Interface mutations in a minibinder designed against a DNA binding protein

Target, a DNA binding protein: MMRSAVTPEQAGRLAEWVEGLPTPFTLTFKEGKVRTISQNALLHKWIGEIAKQTHSPVDQVKRECKFYQGCPILMADDPLFCAFLKHLKDLTLEEKIAAMDYVSVTSVMTTKQLSQMGDAMRAKYLPQGIQMTDPEGNR

Starting minibinder: FSGMTIEELEKEIDKLAEEIMKLIDEIAEVAFEDEVKAIEVLKAIVQLFEERAKAMRTLKKKRQ

A model of the two together, with the target as the first chain:
């Protein structure tokens, strides 16, 4: 079992957890950060997993995720992005989805917004029985 | 953006927002007349949003 801490508060909670462990035990300490997958990379991995399991082109799944799961988050938080997307209202649904090839979504998101998009993608695809890599990487 | 002060970044973000607003107005007009130009304006808007996002991330780091 491996646990890590990046803040003093996390280290304090880790110490509390260690106090609750049955003895005897051995503890190994390593300085430094545990390497983790980025949220952006995780979302792109999920797009590939969804595409494989739904027998859909990866680019189409990407367009749909950007349009249905990503854009609403940006529109809610950013009036300028909202104005931009509303200006496309005369396009058909298919044209709006195709426009996602040009629109930057994940690259302009904060970490919080990426997490929200991931949650929205899980809410859509997990009920369909789509298997998606655990966002914590180990669990 | 790393070499800019907080005030300079705030002004740059505002400038990018004004440029985006101008192009949003332009794309509405172009989408009625010329598909090739509409795509060019769309790409310009997207690039400005990316630059604005970069500037905003830099500003957040400097305020920490």
């Amino acid at each position: 079992m491996m646990r890590s801490a990046v803040t003093p508060e996390q280290a304090g909670r880790l110490a509390e957890w260690v106090e609750g462990l049955p003895t005897p035990f051995t503890l190994t300490f390593k300085e430094g950060k545990v390497r983790t997958i980025s949220q952006n990379a995780l979302l792109h991995k999920w797009i590939g997993e969804i595409a494989k399991q739904t027998h859909s082109p990866v680019d189409q799944v990407k367009r749909e995720c950007k349009f249905y799961q990503g854009c609403p988050i940006l529109m809610a938080d950013d009036p300028l992005f909202c104005a931009f997307l509303k200006h496309l209202k005369d396009l058909t649904l298919e044209e709006k989805i195709a426009a996602m090839d040009y629109v930057s979504v994940t690259s302009v998101m904060t970490t919080k917004q990426l997490s929200q998009m991931g949650d929205a993608m899980r809410a859509k695809y997990l009920p369909q029985g789509i298997q998606m890599t655990d966002p914590e990487g180990n669990r | 953006f790393s070499g800019m002060t907080i005030e300079e970044l705030e002004k740059e973000i505002d400038k990018l927002a004004e440029e985006i607003m101008k192009l949003i107005d332009e794309i509405a007009e172009v989408a009625f007349e010329d598909e090739v130009k509409a795509i060019e304006v769309l790409k310009a808007i997207v690039q400005l949003f990316e630059e604005r996002a970069k500037a905003m991330r830099t500003l957040k780091k400097k305020r920490q």

The site combined helical target residues (L80, F81, F84, H87, Y102, S107 and V108) with loop residues such as D78 and S104. Helix 1 of the 64-residue binder lay against L80, F84 and H87, while helix 2 covered the aromatic residues and supplied the polar contacts. Below, positions up to 64 refer to the binder and higher ones to the target.

All structures and binding effects here were predicted by computation, not measured in a laboratory. Each variant was made from, and compared with, the parent sequence, meaning the best design up to that point.

Given M21R, F49L and R52G, the first variant was expected to fall far short of the starting design in binding, and it could not be placed reliably on the target. M21 had only grazed L80, but F49 had rested against L80, F81 and F84, and R52 had formed a salt bridge with D78. Losing the ring and the charge pair may both have mattered, as may glycine's tendency to destabilize helices.

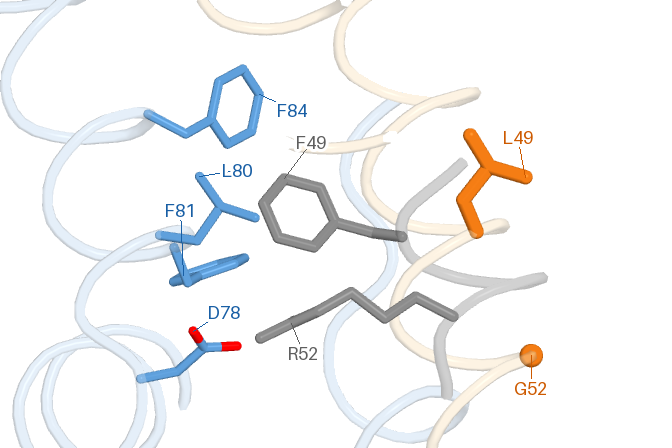
F49L and R52G near target D78, L80, F81 and F84, overlaid on the parent pose, with old side chains gray, new ones orange and target residues blue. Only one of the repeated predictions is pictured each time, with dashes for its possible hydrogen bonds; the text goes by what most predictions agree on, which may be fewer bonds.

Together, I27Y and R52K severely compromised predicted affinity and left the binding mode uncertain. Lysine kept the positive charge opposite D78 but lacks arginine's forked hydrogen-bonding group, and tyrosine added bulk where I27 had just reached H87. Either could have been responsible.

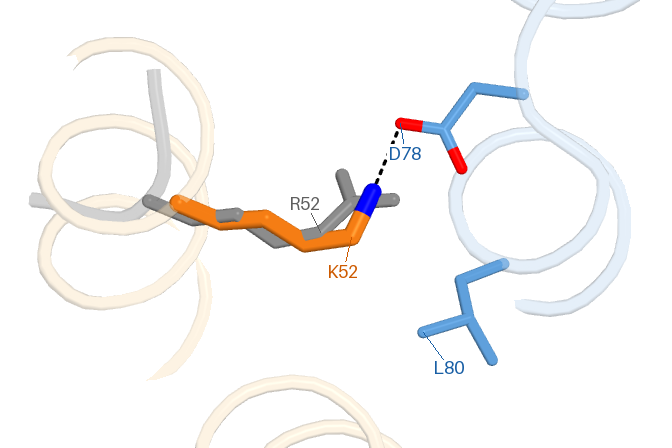
R52K beside target D78 and L80.

Per the model, L42H with K43A probably lowered affinity a great deal, and no dependable pose emerged. Both original residues had leaned on Y102, with L42 also meeting F84. A polar histidine and a short alanine plausibly covered these rings less well.

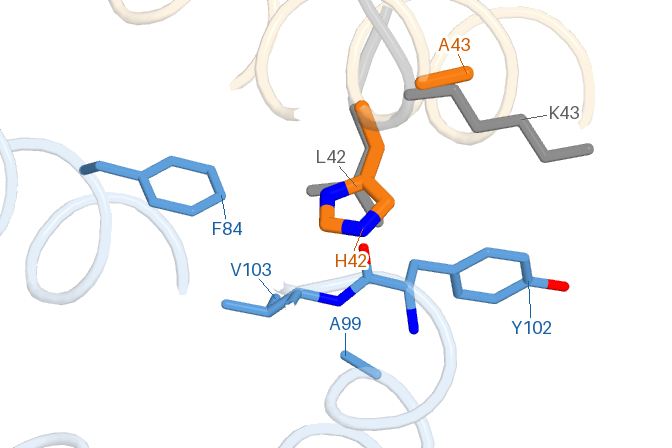
L42H and K43A on the parent pose, with target F84, A99, Y102 and V103.

For I24A, L42A and R52V, the computed verdict was strongly detrimental, with no convincing complex. The mutations shortened both I24 and L42, which had contacted F84, and removed the charge paired with D78, so several supports may have gone at once.

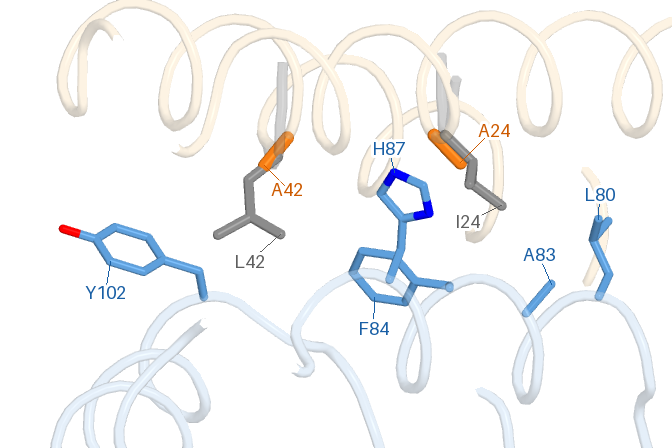
I24A and L42A on the parent pose, with target L80, A83, F84, H87 and Y102.

Following I24M and V46N, predicted binding was greatly enhanced, and this variant became the parent sequence. On helix 1, M24 kept the contacts with F84 and H87 and also reached A83. On helix 2, where V46 had simply rested on Y102, N46 hydrogen-bonded to the backbone of Y102 and S104 and lay against F84 and V103. Binder E50 also gained a hydrogen bond to S107. A flexible nonpolar chain and a polar partner for the target backbone both made chemical sense, but their contributions were not separated.

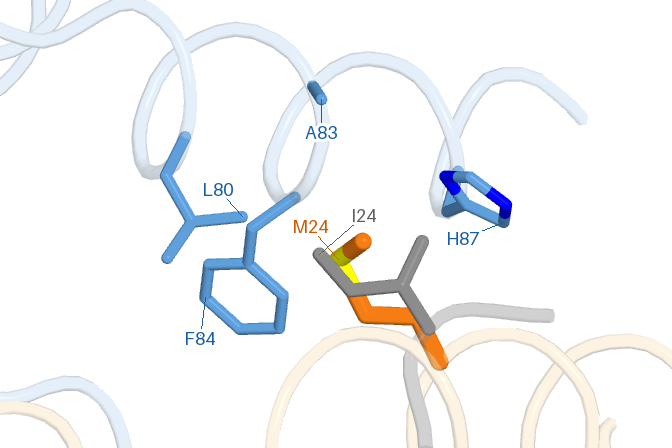
I24M among target L80, A83, F84 and H87.

Given I20F, D25N and K43T, the variant was expected to bind far more weakly than its parent. F20 added F84 to its L80 contact, but N25 lost a marginal contact with H87 and T43 scarcely reached Y102. The contact of M24 with A83 and the hydrogen bonds from N46 to the Y102 backbone and from E50 to S107 also disappeared, although N46 gained one to S104. The added ring apparently did not offset these scattered losses.

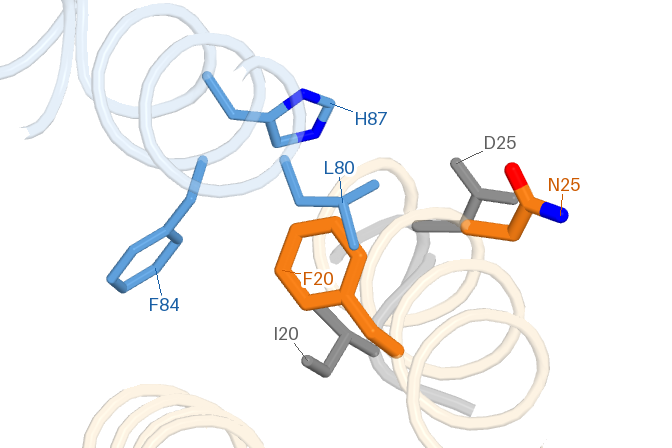
I20F and D25N with target L80, F84 and H87.

The A17S, I20Y and I45D mutations sharply reduced predicted affinity, and the binder had no well-defined placement. A17 had skimmed L80, I20 had sat against it, and I45 had met F84. All became more polar, and a carboxylate beside a phenyl ring would likely be costly to bury.

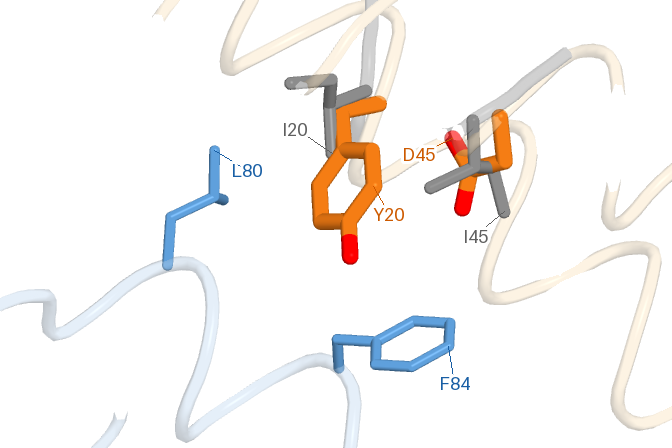
I20Y and I45D with target L80 and F84.

Per the model, A31L probably boosted affinity, and it was carried forward. A31, on helix 1, had made no lasting contact, whereas leucine reached target L88 and L91. Binder I27 also settled against H87. As the only mutation, A31L accounted for the gain, presumably by covering nonpolar surface beyond the reach of alanine.

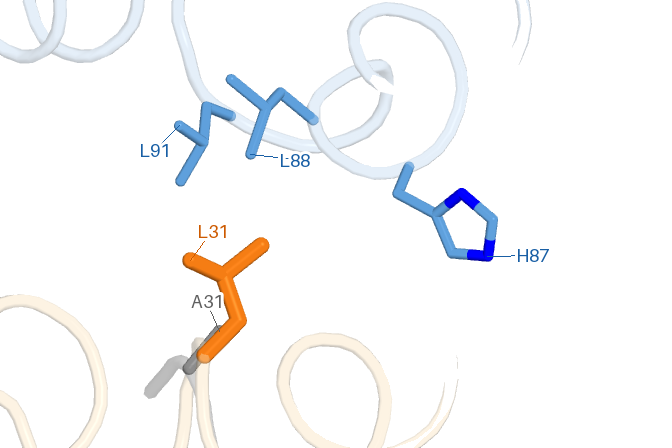
A31L with target H87, L88 and L91.

The variant carrying M24Q, F49V and R57I was judged highly detrimental to modelled binding and gave no trustworthy pose. R57, once hydrogen-bonded to the S107 backbone, by now only brushed S107 and M109. The likelier costs were a polar amide where M24 had met A83, F84 and H87, and a valine too short to replace the F49 ring.

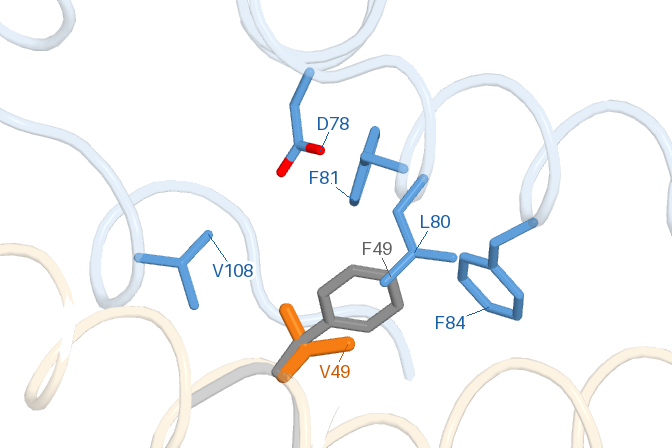
F49V on the parent pose, with target D78, L80, F81, F84 and V108.

Following I39Q, F49N and R57Y, predicted binding was greatly reduced and the arrangement of the complex was unresolved. Amides replaced both the isoleucine against Y102 and the phenylalanine against L80, F81 and F84. These nonpolar contacts probably offered little to repay stripping water from an amide.

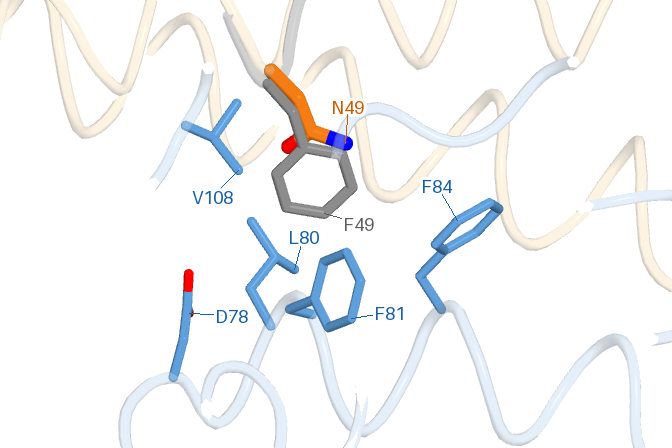
F49N on the parent pose, with target D78, L80, F81, F84 and V108.

Given F49W alone, the variant was expected to fall well short of the parent sequence in binding. Tryptophan retained L80, F81 and F84 and added V108, while M24 gained L80 and N46 a hydrogen bond to S104. However, N46 lost its bond to the Y102 backbone, I27 its packing against H87, and E50 its packing against V108. The large penalty suggested that the bigger ring shifted the surrounding interface.

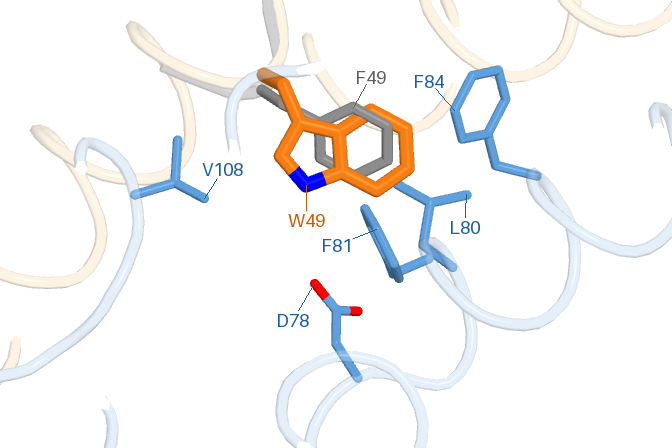
F49W with target D78, L80, F81, F84 and V108.

The I27Y, I39M and L42V mutations heavily compromised predicted affinity, and the binder adopted a different pose. In place of the old contacts with H87, F84 and Y102, Y27 met F67, Y68 and P72 and hydrogen-bonded to the F67 backbone, M39 met M75 and C82, and V42 met P72, M75 and A76. The move suggested a poorer fit at the original site, though no single mutation could be blamed.

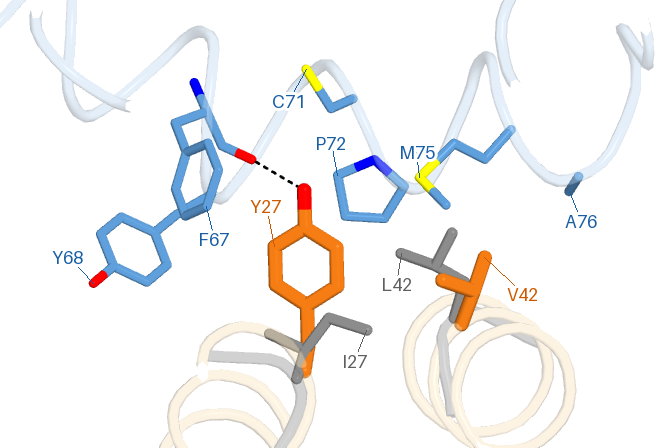
L42V and I27Y with target F67, Y68, C71, P72, M75 and A76, the parent binder overlaid on the variant's pose.

Per the model, I27L, L42I and N46S together probably raised affinity, and all three entered the parent sequence. Position 27 exchanged H87 for F84, while I42 kept Y102 and gave up F84. S46 also left F84 but preserved the hydrogen bonds to the Y102 and S104 backbone and the contacts with V103 and S104. A small hydroxyl side chain thus seemed sufficient at this loop, with helix 1 taking over more of the packing around F84.

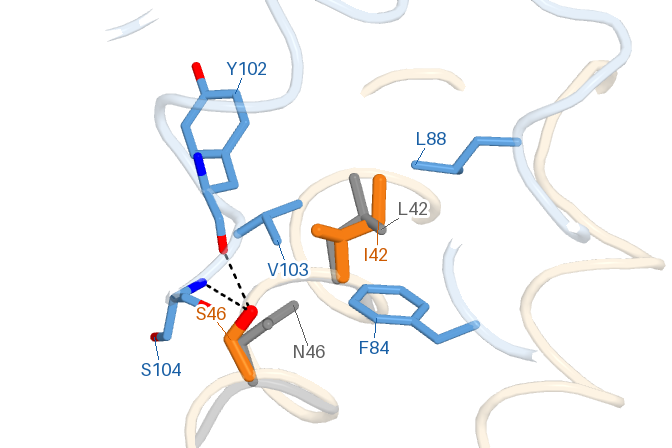
N46S and L42I with target F84, L88, Y102, V103 and S104.

For R57V, the computed verdict was inconsequential, and the parent sequence was retained. Arginine had made only glancing contact with S107 and M109, and valine made none that persisted, consistent with a position at the rim of the interface.

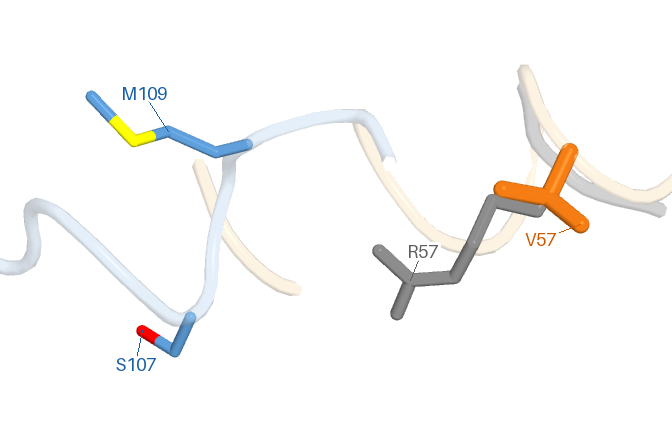
R57V near target S107 and M109.

Following F49W in this newer background, predicted binding was again greatly reduced. W49 contacted L80, F81, F84 and V108 and even hydrogen-bonded to D78, so the contacts did not explain the loss. The repeated result suggested that phenylalanine's size and shape suited the space better.

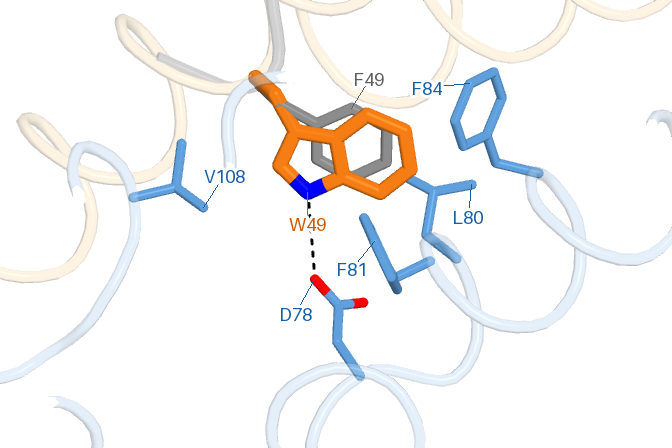
F49W among target D78, L80, F81, F84 and V108.

Given S46N, A53S and M56K, the variant was expected to roughly equal the parent sequence in binding, and it was not adopted. N46 made the same backbone hydrogen bonds as serine and regained F84, S53 lay against V108 as alanine had, and position 56 had no stable contact either way. Barring offsetting effects, serine and asparagine served similarly at 46.

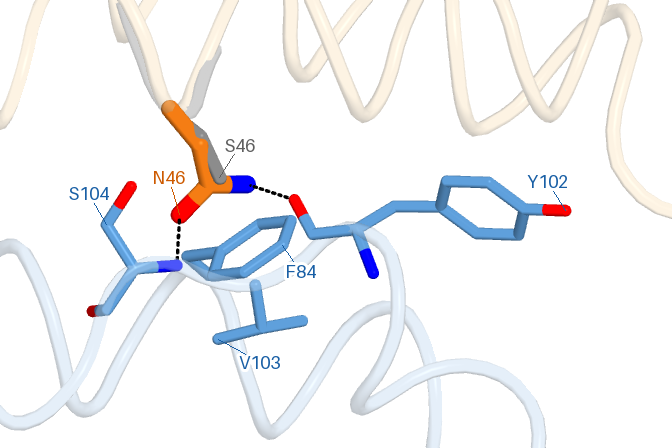
S46N with target F84, Y102, V103 and S104.

The M24W, I42W and R52Y mutations cut predicted affinity steeply and relocated the binder. W24 lay among Y68, Q69, A120, A123 and K124, W42 among Q69, P72, I73 and A120, and Y52 against P127, with hydrogen bonds from W24 and Y52 to the target backbone. The original site may have had no room for the tryptophans, and tyrosine could not reproduce the salt bridge to D78.

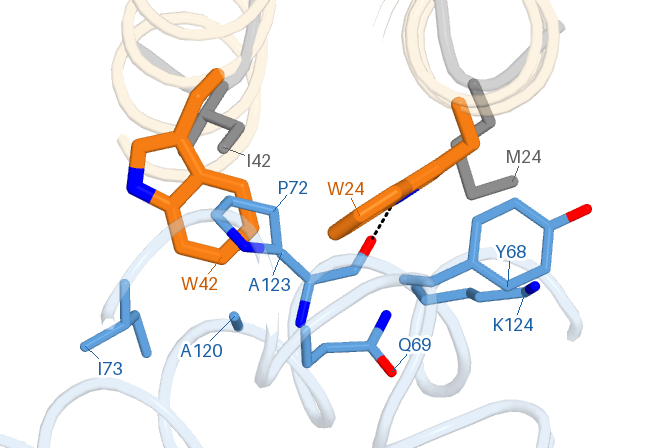
M24W and I42W with target Y68, Q69, P72, I73, A120, A123 and K124, the parent binder overlaid on the variant's pose.

Per the model, L27A probably lowered affinity by a wide margin. Alanine no longer reached F84, and binder L31, one helical turn away, lost L91. L27 therefore appeared both to cover F84 and to help hold this stretch of helix 1 against the target.

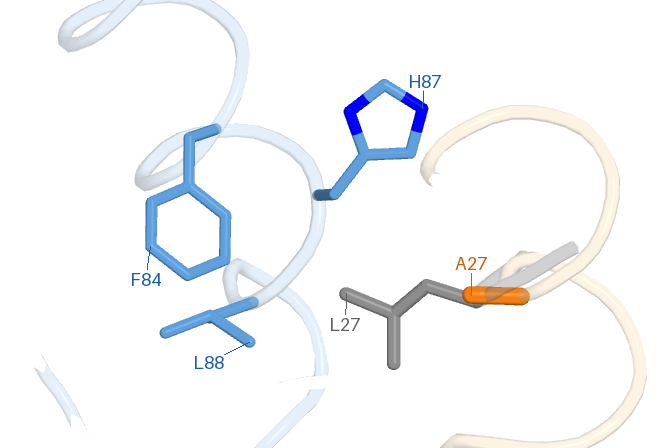
L27A with target F84, H87 and L88.

The I42L variant was judged about neutral for modelled binding, so I42 stayed. Leucine kept Y102 and restored the F84 contact without evident benefit. Together with the tolerance for asparagine at 46, this pointed indirectly to I27L as the source of the earlier three-mutation gain, although it was never tested alone.

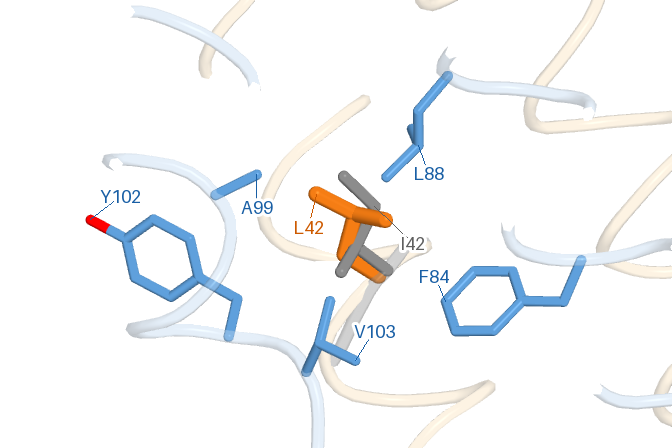
I42L with target F84, L88, A99, Y102 and V103.

The best design overall carried I24M, I27L, A31L, L42I and V46S relative to the start. It was predicted to bind far better than the starting design, through a confidently modelled interface.

Final sequence: FSGMTIEELEKEIDKLAEEIMKLMDELAEVLFEDEVKAIEVIKAISQLFEERAKAMRTLKKKRQ

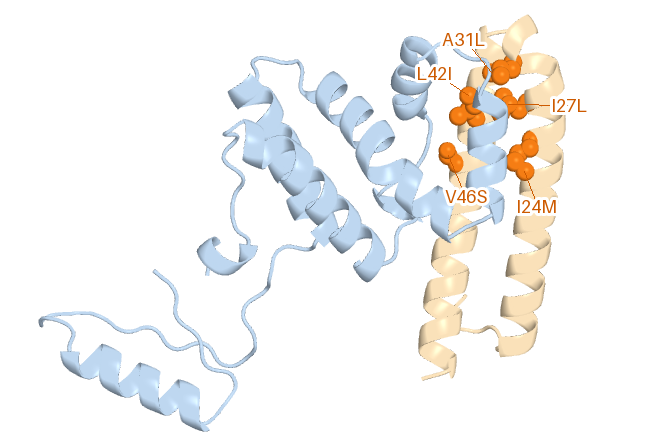
The whole final complex, with the target pale blue, the binder pale orange and side chains that differ from the start as orange spheres.

Taken together, the predictions favored closely fitted nonpolar side chains around target F84 and its neighbors. On the binder, these were phenylalanine at 49 against L80, F81 and F84, methionine at 24 across A83, F84 and H87, and L27 and I45 on F84, with I20 and M21 covering L80. Leucine at 31 extended the interface to L88 and L91, beside binder F32 on D90 and L91. Target Y102 was covered by I39, K43 and either isoleucine or leucine at 42.

Polar residues were favored where the target offered a partner: serine or asparagine at 46 for the backbone of Y102 and S104, glutamate at 50 for S104 and S107, and arginine at 52 for D78. The evidence varied, since E50 was never mutated and R52 changed only alongside other positions. Positions 53, 56 and 57 tolerated the substitutions in the neutral variants. The predictions most directly disfavored tryptophan at 49 and alanine at 27. From combined mutations, they also argued against smaller or polar residues at 49, polar groups at the other nonpolar contacts, loss of R52, and bulky aromatics at 20, 24, 27 or 42.